The target was a DUF1569 domain-containing protein from Flavobacteriaceae.

Target sequence: MKSIFEKDAYQEITNRLNNLTSQNKAKWGKMNVTEMLSHCRKPFEVALQEVTIEKPNIVMRLLFKMVSPSLYNDKPWKQGLPTAKEFIEHIDNSAFEAQKNLLKSKIEQISQSEAFFKPSKVHPYFGKFNSEQWGKSFYKHLDHHFRQFGV

Starting minibinder: SPEFESLSPAEQSIILAIGEAMRRYLAGEISALELLAIVDEQLSQVPPGSEFARQVADAMEVFFDYFGDQTEEEDAALQRLLRKYRDPN

Structure prediction before any mutation:
């Protein structure tokens, strides 16, 4: 799996984002393209500790830790995996350029933040990741949703 | 882990079986219906209204909300599992 901390992967992701328009349609799931841009930003905000999420119970932590390699391993996610329904914010498509610029800015910030992740950080649901695992998880998540919208 | 070791042997066995089934679902090896059937079978070993069973049911809801692309049939199966283990009468 590529890592967003790698220059070539960052450039690839940026190029794919730049190719996105307000007219791109989802190949699966129910988000419009503007909603997808917003949902791609939220994991970065959580990872940078800019927002907090509900503390999972012990069973959630144990079960989700067992699946955590799927966030950064080379096995692609099953096609048709949508963004979580409860995290889909309904956003009018007129906000496309604003959400694209917010995501672009956040991806740039994350790509420059490898040092923040080097003392390993805890994902609230999936457990402790090192900087390599974080960088791979960011790329995999963006790659999944960009494929969802044909870029 | 200390959290895993704090569970009963039956609860530990259930966590391992469900976690493995969740990995297989994400890899496309089993369907959501097959995963939910495994969860129901595993939870038959504990009281339906127990805190453990409720926490497993809650975890399945969050898991499918995070990873799932449920058909109407799959969502109905999830709702039946939640009623059985989270809100028994």
């Amino acid at each position: 799996m590529k890592s967003i901390f790698e220059k070539d992967a960052y450039q690839e992701i940026t190029n794919r984002l730049n190719n996105l328009t307000s007219q791109n349609k989802a190949k699966w799931g129910k988000m419009n393209v503007t909603e997808m841009l917003s949902h791609c930003r939220k994991p970065f905000e959580v990872a940078l500790q800019e927002v907090t999420i509900e503390k999972p119970n012990i069973v959630m932590r144990l079960l989700f830790k067992m699946v955590s390699p799927s966030l950064y391993n080379d096995k692609p996610w099953k096609q048709g995996l949508p963004t979580a329904k409860e995290f889909i914010e309904h956003i009018d498509n007129s906000a496309f350029e604003a959400q694209k610029n917010l995501l672009k800015s956040k991806i740039e910030q994350i790509s420059q933040s490898e040092a923040f992740f080097k003392p390993s950080k805890v994902h609230p649901y999936f457990g402790k990741f090192n900087s390599e695992q974080w960088g791979k998880s960011f790329y995999k998540h963006l790659d999944h949703h960009f494929r969802q919208f044909g870029v | 882990s200390p959290e895993f070791e704090s569970l009963s042997p039956a609860e530990q066995s259930i966590i391992l079986a469900i976690g493995e089934a969740m990995r297989r679902y994400l890899a496309g090896e089993i369907s959501a219906l097959e995963l939910l059937a495994i969860v129901d079978e595993q939870l038959s070993q504990v009281p339906p209204g127990s805190e453990f069973a409720r926490q497993v049911a809650d975890a399945m809801e969050v898991f499918f909300d995070y990873f799932g692309d449920q058909t109407e049939e799959e969502d109905a199966a999830l709702q039946r599992l939640l009623r059985k283990y989270r809100d028994p009468n």

All structures were predicted, and all gains or losses in binding were computed from them rather than measured.

The first mutant, F67D+G68Y+D69T, was computed to be neutral against the starting design. Replacing binder Phe67 gave up packing on target Leu71 and Phe126, and Thr69 lost the aspartate's contact with target Pro82. In exchange, binder Tyr68, Tyr25 and Leu26 met target Gly80, Lys78 and Pro82, respectively. These effects may have cancelled, and the starting design remained the running best.

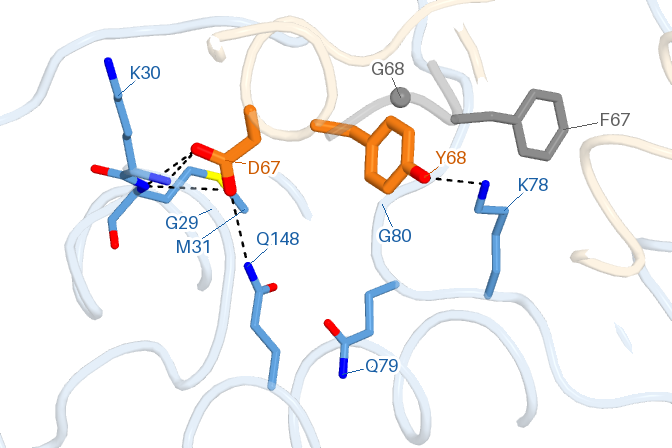
F67D and G68Y near target Lys30 and Gly80, with the old binder laid onto the new pose (old side chains gray, new ones orange, target residues blue). Here and below, any dashes link polar atoms that lie close in one sampled model; only those that persist from model to model count as bonds in the text.

E3W+M22A+F67S was computed to be unfavorable. Binder Trp3 still lay against target Ile58 and Arg61 but could not form the glutamate's salt bridge. In the binder's second helix, Met22 had covered target Leu63, Phe64 and Val67, whereas alanine only grazed Val67. Binder Ser67 also let go of target Leu71 and Phe126, and the pose shifted. Lost hydrophobic contact and lost charge pairing could both have contributed.

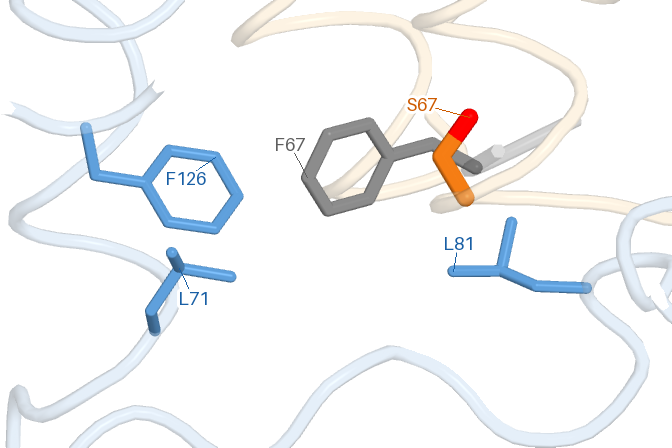
F67S with target Leu71, Leu81 and Phe126.

For E3D+L7F+G68S, the computed effect was neutral. The shorter binder Asp3 preserved the salt bridge to target Arg61, and Ser68 made only glancing contacts. Phe7, in a binder loop, reached target Ile58, Val59 and Leu62, but binder Ile15 slipped from target Leu63 to Leu62 and binder Val56 left target Val59. Packing seemed to have been largely redistributed.

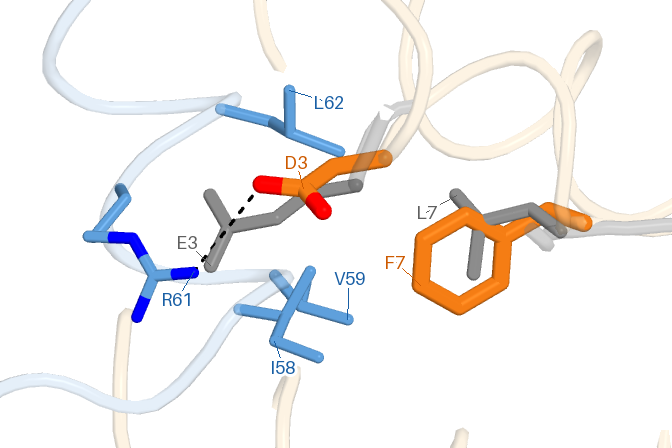
E3D and L7F with target Ile58, Val59, Arg61 and Leu62.

The mutant L16Y+Q55F+Y66M was computed to make no appreciable difference. Binder Tyr16 rested on target Met66 as leucine had. In the binder's fourth helix, Phe55 added contact with target Ile58, while the new methionine kept target Phe126, reached Phe64 and Tyr125, and made a main-chain hydrogen bond with Ala84. The contacts did not explain the lack of a gain.

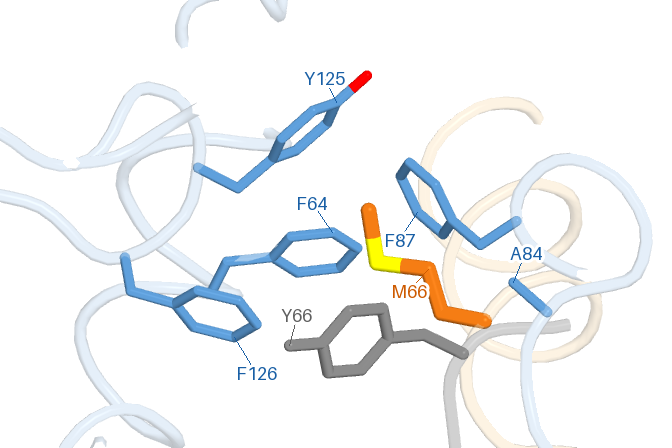
Y66M with target Phe64, Ala84, Tyr125 and Phe126.

Q55E+G68A+T71D was computed to be neutral, leaving the starting design in place. Binder Glu55 lay on target Asn57 and Val59 just as the similarly shaped glutamine had. In the binder loop, Ala68 made firmer contact with target Pro82, and position 71 had no lasting contact before or after.

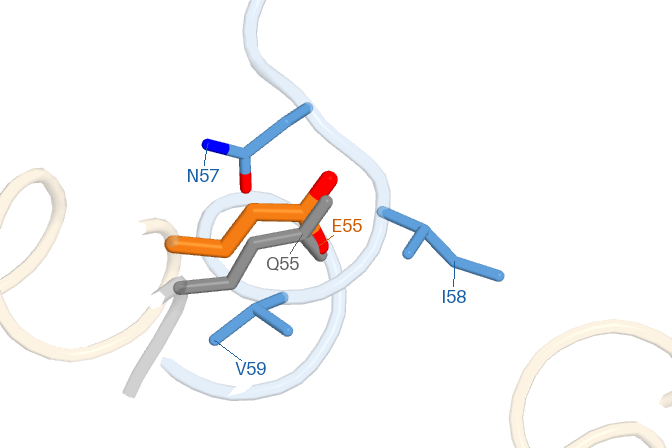
Q55E with target Asn57, Ile58 and Val59.

L7R+L16Y+A59V was computed to be favorable and became the running best. Binder Ala59, in the fourth helix, had packed only on target Met60, but valine reached target Val59, Leu63 and Phe64 as well. Binder Arg7 and Tyr16 merely brushed the target, so a fuller fit of valine to this hydrophobic patch was a plausible cause, although no mutant isolated it. The pose also shifted. Binder Leu26 now made a main-chain hydrogen bond with target Lys78, binder Tyr66 had backbone hydrogen bonds with target His39 and His141, and binder Asp69 bonded to target Trp28 and His144.

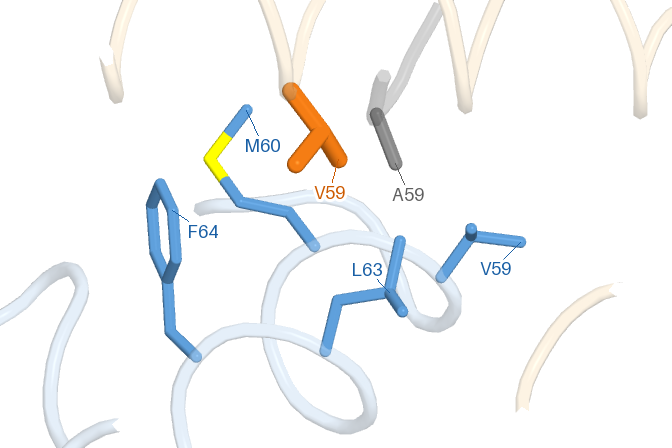
A59V with target Val59, Met60, Leu63 and Phe64.

Made on this new background, I15L+Q55Y+G68H was computed to be strongly unfavorable. Binder Ile15 had packed on target Leu62 and Leu63, binder Gln55 on target Asn57 and Val59, and binder Gly68 had skimmed target Met31, His39 and His145. A histidine may not have fitted where glycine sat, but the mutant could not be placed reliably on the target, so the cause stayed uncertain.

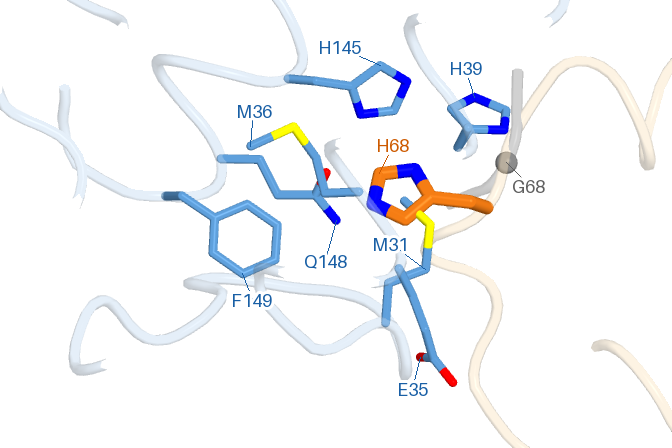
G68H laid onto the earlier design's pose, near target Met31, His39 and His145.

The single change I18F was computed to be unfavorable. Both side chains, projecting from the binder's second helix, contacted target Leu63, so the ring found no new partner. Meanwhile binder Glu3 lost its salt bridge to target Arg61, binder Ile15 left target Leu62, and binder Tyr66 lost its bond with target His39. The extra bulk probably disturbed the seating of the binder.

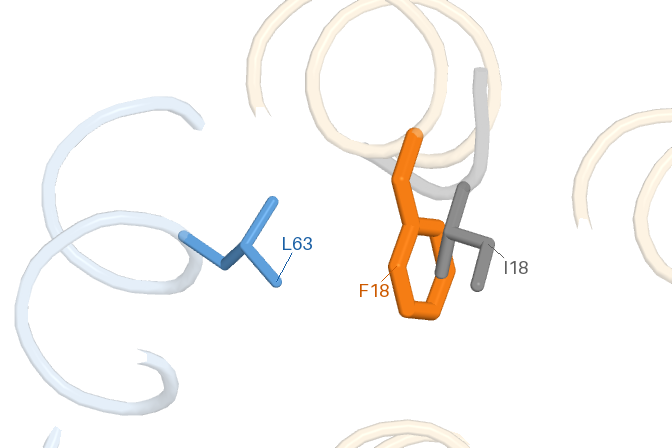
I18F with target Leu63.

With D69E, the computed effect was unfavorable. Binder Asp69 had rested on target Trp28 and hydrogen-bonded to it and to His144. Glutamate lay against target Pro82 instead, and binder Tyr66 lost its bonds with target His39 and His141. Since the charge was unchanged, the result suggested that this polar site was sensitive to side-chain length.

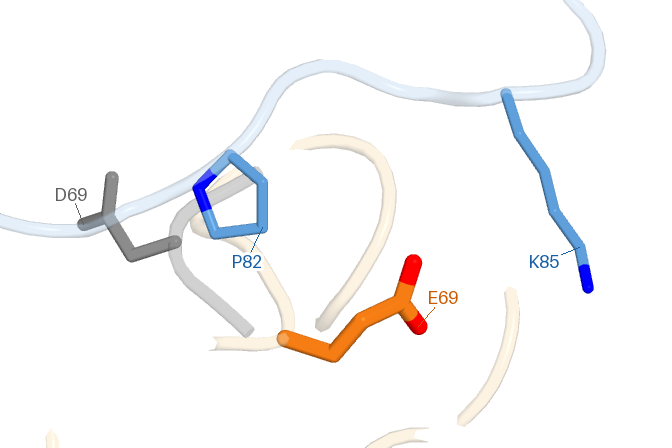
D69E with target Pro82 and Lys85, the old binder laid onto the new pose.

L26T+Y66V+F67L was computed to be highly unfavorable. Binder Tyr66 had nestled among target Pro43, Leu71, Trp77, Phe126 and His141, whereas valine only grazed His39. Binder Leu67 kept little of the phenylalanine's packing on target Leu71 and Trp77, and Thr26 traded target Val67 and the Lys78 hydrogen bond for Ser70. The smaller side chains apparently could not fill this region, though their separate costs were unknown.

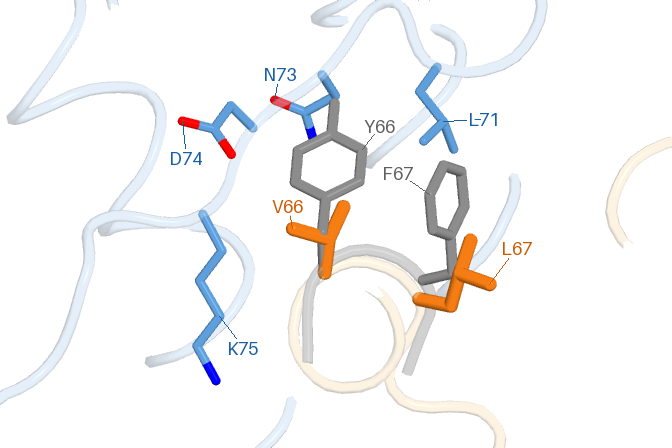
Y66V and F67L near target Leu71 and Lys75, the old binder laid onto the new pose.

D69S was computed to be unfavorable. Like glutamate, serine ended up against target Pro82, without the bonds to Trp28 and His144, and binder Tyr66 again lost its histidine partners. Like charges also approached, binder Arg23 to target Lys75 and binder Asp65 to target Glu86. In this pose the site seemed to need both the reach and the carboxylate of aspartate.

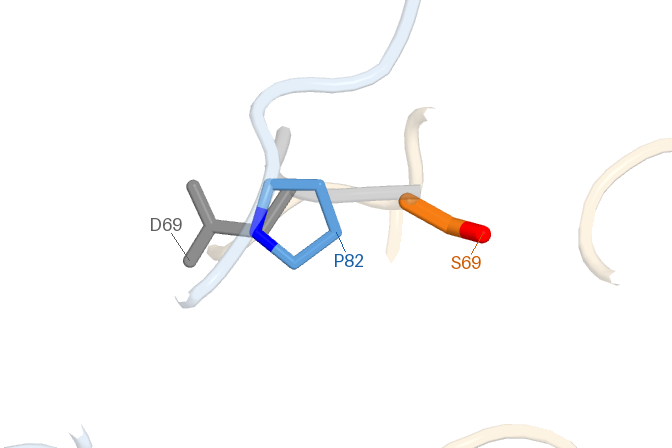
D69S with target Pro82, the old binder laid onto the new pose.

The computed outcome of G19M+Y25W+F67M was strongly unfavorable. Binder Gly19 had faced target Leu63, Met66 and Val67, binder Tyr25 had leaned on target Lys78, and binder Phe67 on target Leu71 and Trp77. Methionine in place of glycine might have crowded the target helix, but no dependable model of the complex emerged to test that idea.

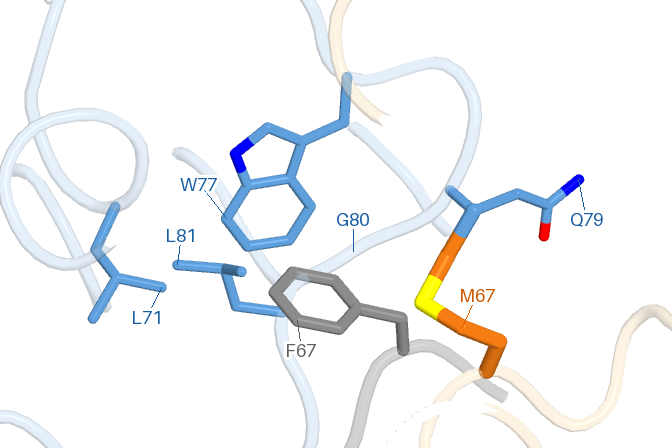
F67M with target Leu71, Trp77 and Leu81.

Y16F+Q55L+F67W was computed to be unfavorable by a wide margin. Binder positions 16 and 55 kept their contacts, while Trp67 left target Trp77 and spread over Val67, Leu71, Leu81 and Phe126. The pose moved, separating binder Tyr66 from target Leu71 and breaking its histidine bonds. The larger ring may have displaced its neighbor, a cost that a new salt bridge from binder Asp65 to target Lys85 evidently did not repay.

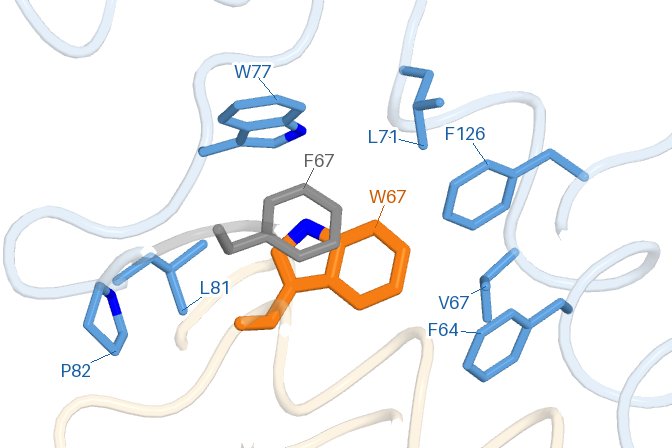
F67W with target Val67, Leu71, Trp77, Leu81 and Phe126.

R7Y+Y16A+Q55M was computed to be unfavorable. Binder Tyr7 and Met55 added packing around target Ile58, Met55 gained a backbone hydrogen bond with target Asn57, and binder position 16 stayed marginal. However, binder Ile15 left target Leu62, binder Tyr66 lost target Leu71 and its His39 bond, and binder Glu61 neared the like-charged target Glu86. These losses seemingly outweighed the local gains.

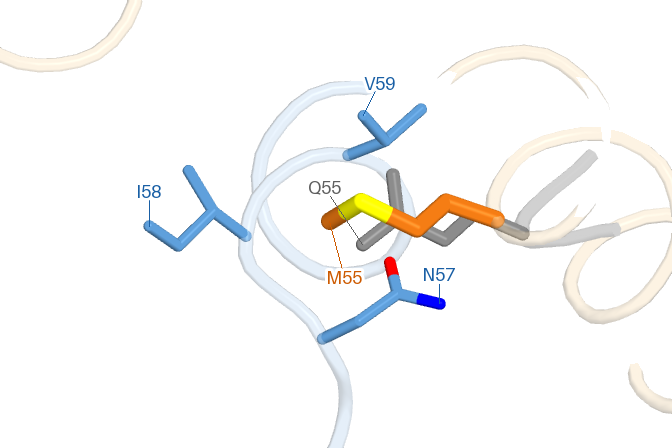
Q55M with target Asn57, Ile58 and Val59.

The single change Y25Q was computed to be favorable and was carried into the running best. Binder Tyr25, in the second helix, had packed on target Lys78. Glutamine scarcely reached that lysine, while binder Ala27 gained contact with target Lys75. Removing the ring may have let the helix settle against this target loop, although the contacts explained the gain only in part.

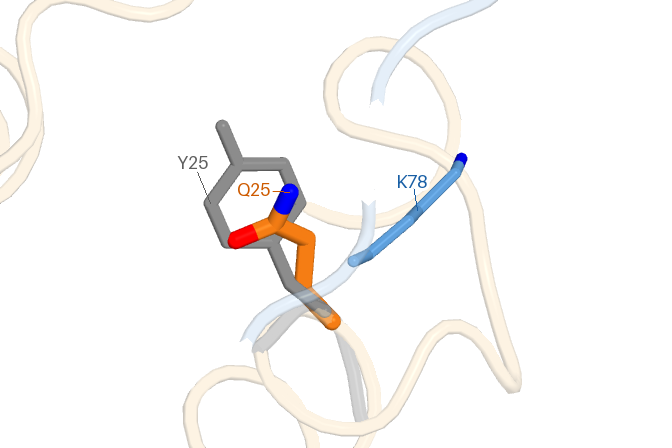
Y25Q with target Lys78.

Y66I was computed to be strongly unfavorable. Isoleucine touched target Tyr125 and Phe126 but gave up the tyrosine's packing on Pro43, Leu71 and His141 and its hydrogen bonds. The losses spread to binder Leu26 on target Trp77, and to the bonds from binder Phe67 and Asp69 to target His145 and Trp28. Because this change stood alone, it implied that the long aromatic side chain organized the surrounding interface in this pose.

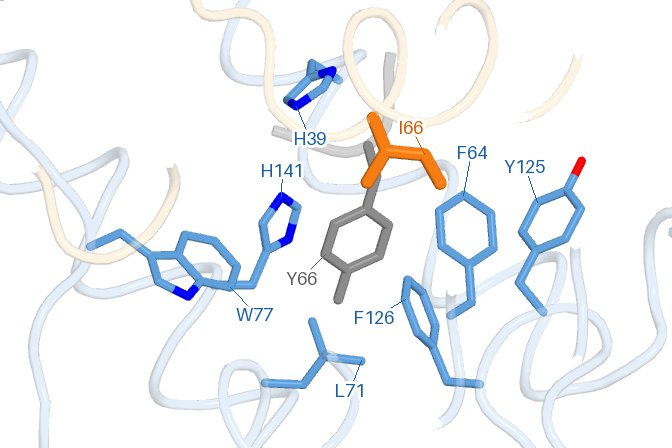
Y66I with target His39, Leu71, Tyr125, Phe126 and His141.

For G19I+V59D+Y66N, the computed effect was highly unfavorable. The changes added bulk where binder Gly19 had skirted the target helix, put a charge where binder Val59 had met hydrophobic side chains, and removed the ring of binder Tyr66. Any of these could have done harm, but the binding arrangement was too uncertain to yield new contacts.

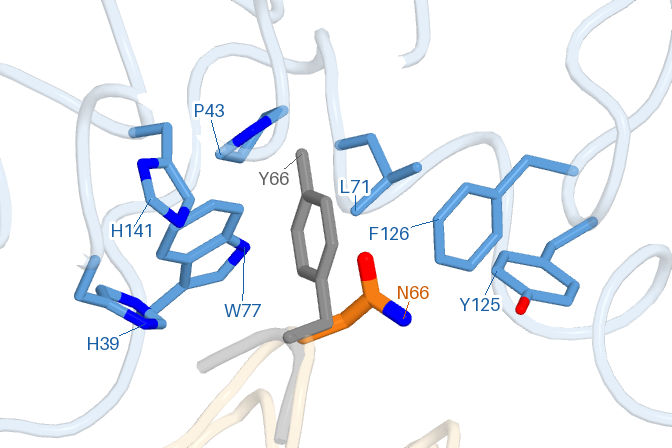
Y66N laid onto the earlier design's pose, near target His39, Pro43, Leu71 and His141.

The best design overall carried L7R+L16Y+Y25Q+A59V and was computed to be far more favorable than the start, with a confidently predicted interface.

Final sequence: SPEFESRSPAEQSIIYAIGEAMRRQLAGEISALELLAIVDEQLSQVPPGSEFARQVADVMEVFFDYFGDQTEEEDAALQRLLRKYRDPN

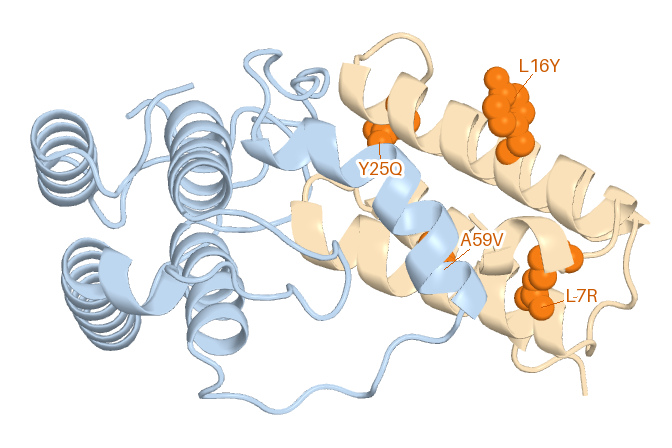
The whole final complex, with the target pale blue, the binder pale orange and side chains that differ from the start as orange spheres.

The predictions favored a binder that covered the target's hydrophobic helix, from Val59 to Val67, with nonpolar side chains: binder Phe4, Ile15, Ile18, Met22, Phe52, Val59, Val62 and Phe63. An acid at binder position 3 paired with target Arg61 alongside, and glutamine was preferred to tyrosine at binder position 25.

In the final pose, they also favored binder Tyr66 against target His39, Leu71, Phe126 and His141, binder Phe67 on target Leu71 and Trp77, and binder Asp69 bonded to target Trp28 and His144. These binder positions had tolerated some replacements in the starting pose, but every later mutant that altered them fared worse, with Tyr66 and Asp69 each tested alone. The predictions argued against replacing these residues or putting phenylalanine at binder position 18 and, less certainly because the changes came in groups, against bulk at 19, truncation at 22 or a charge at 59.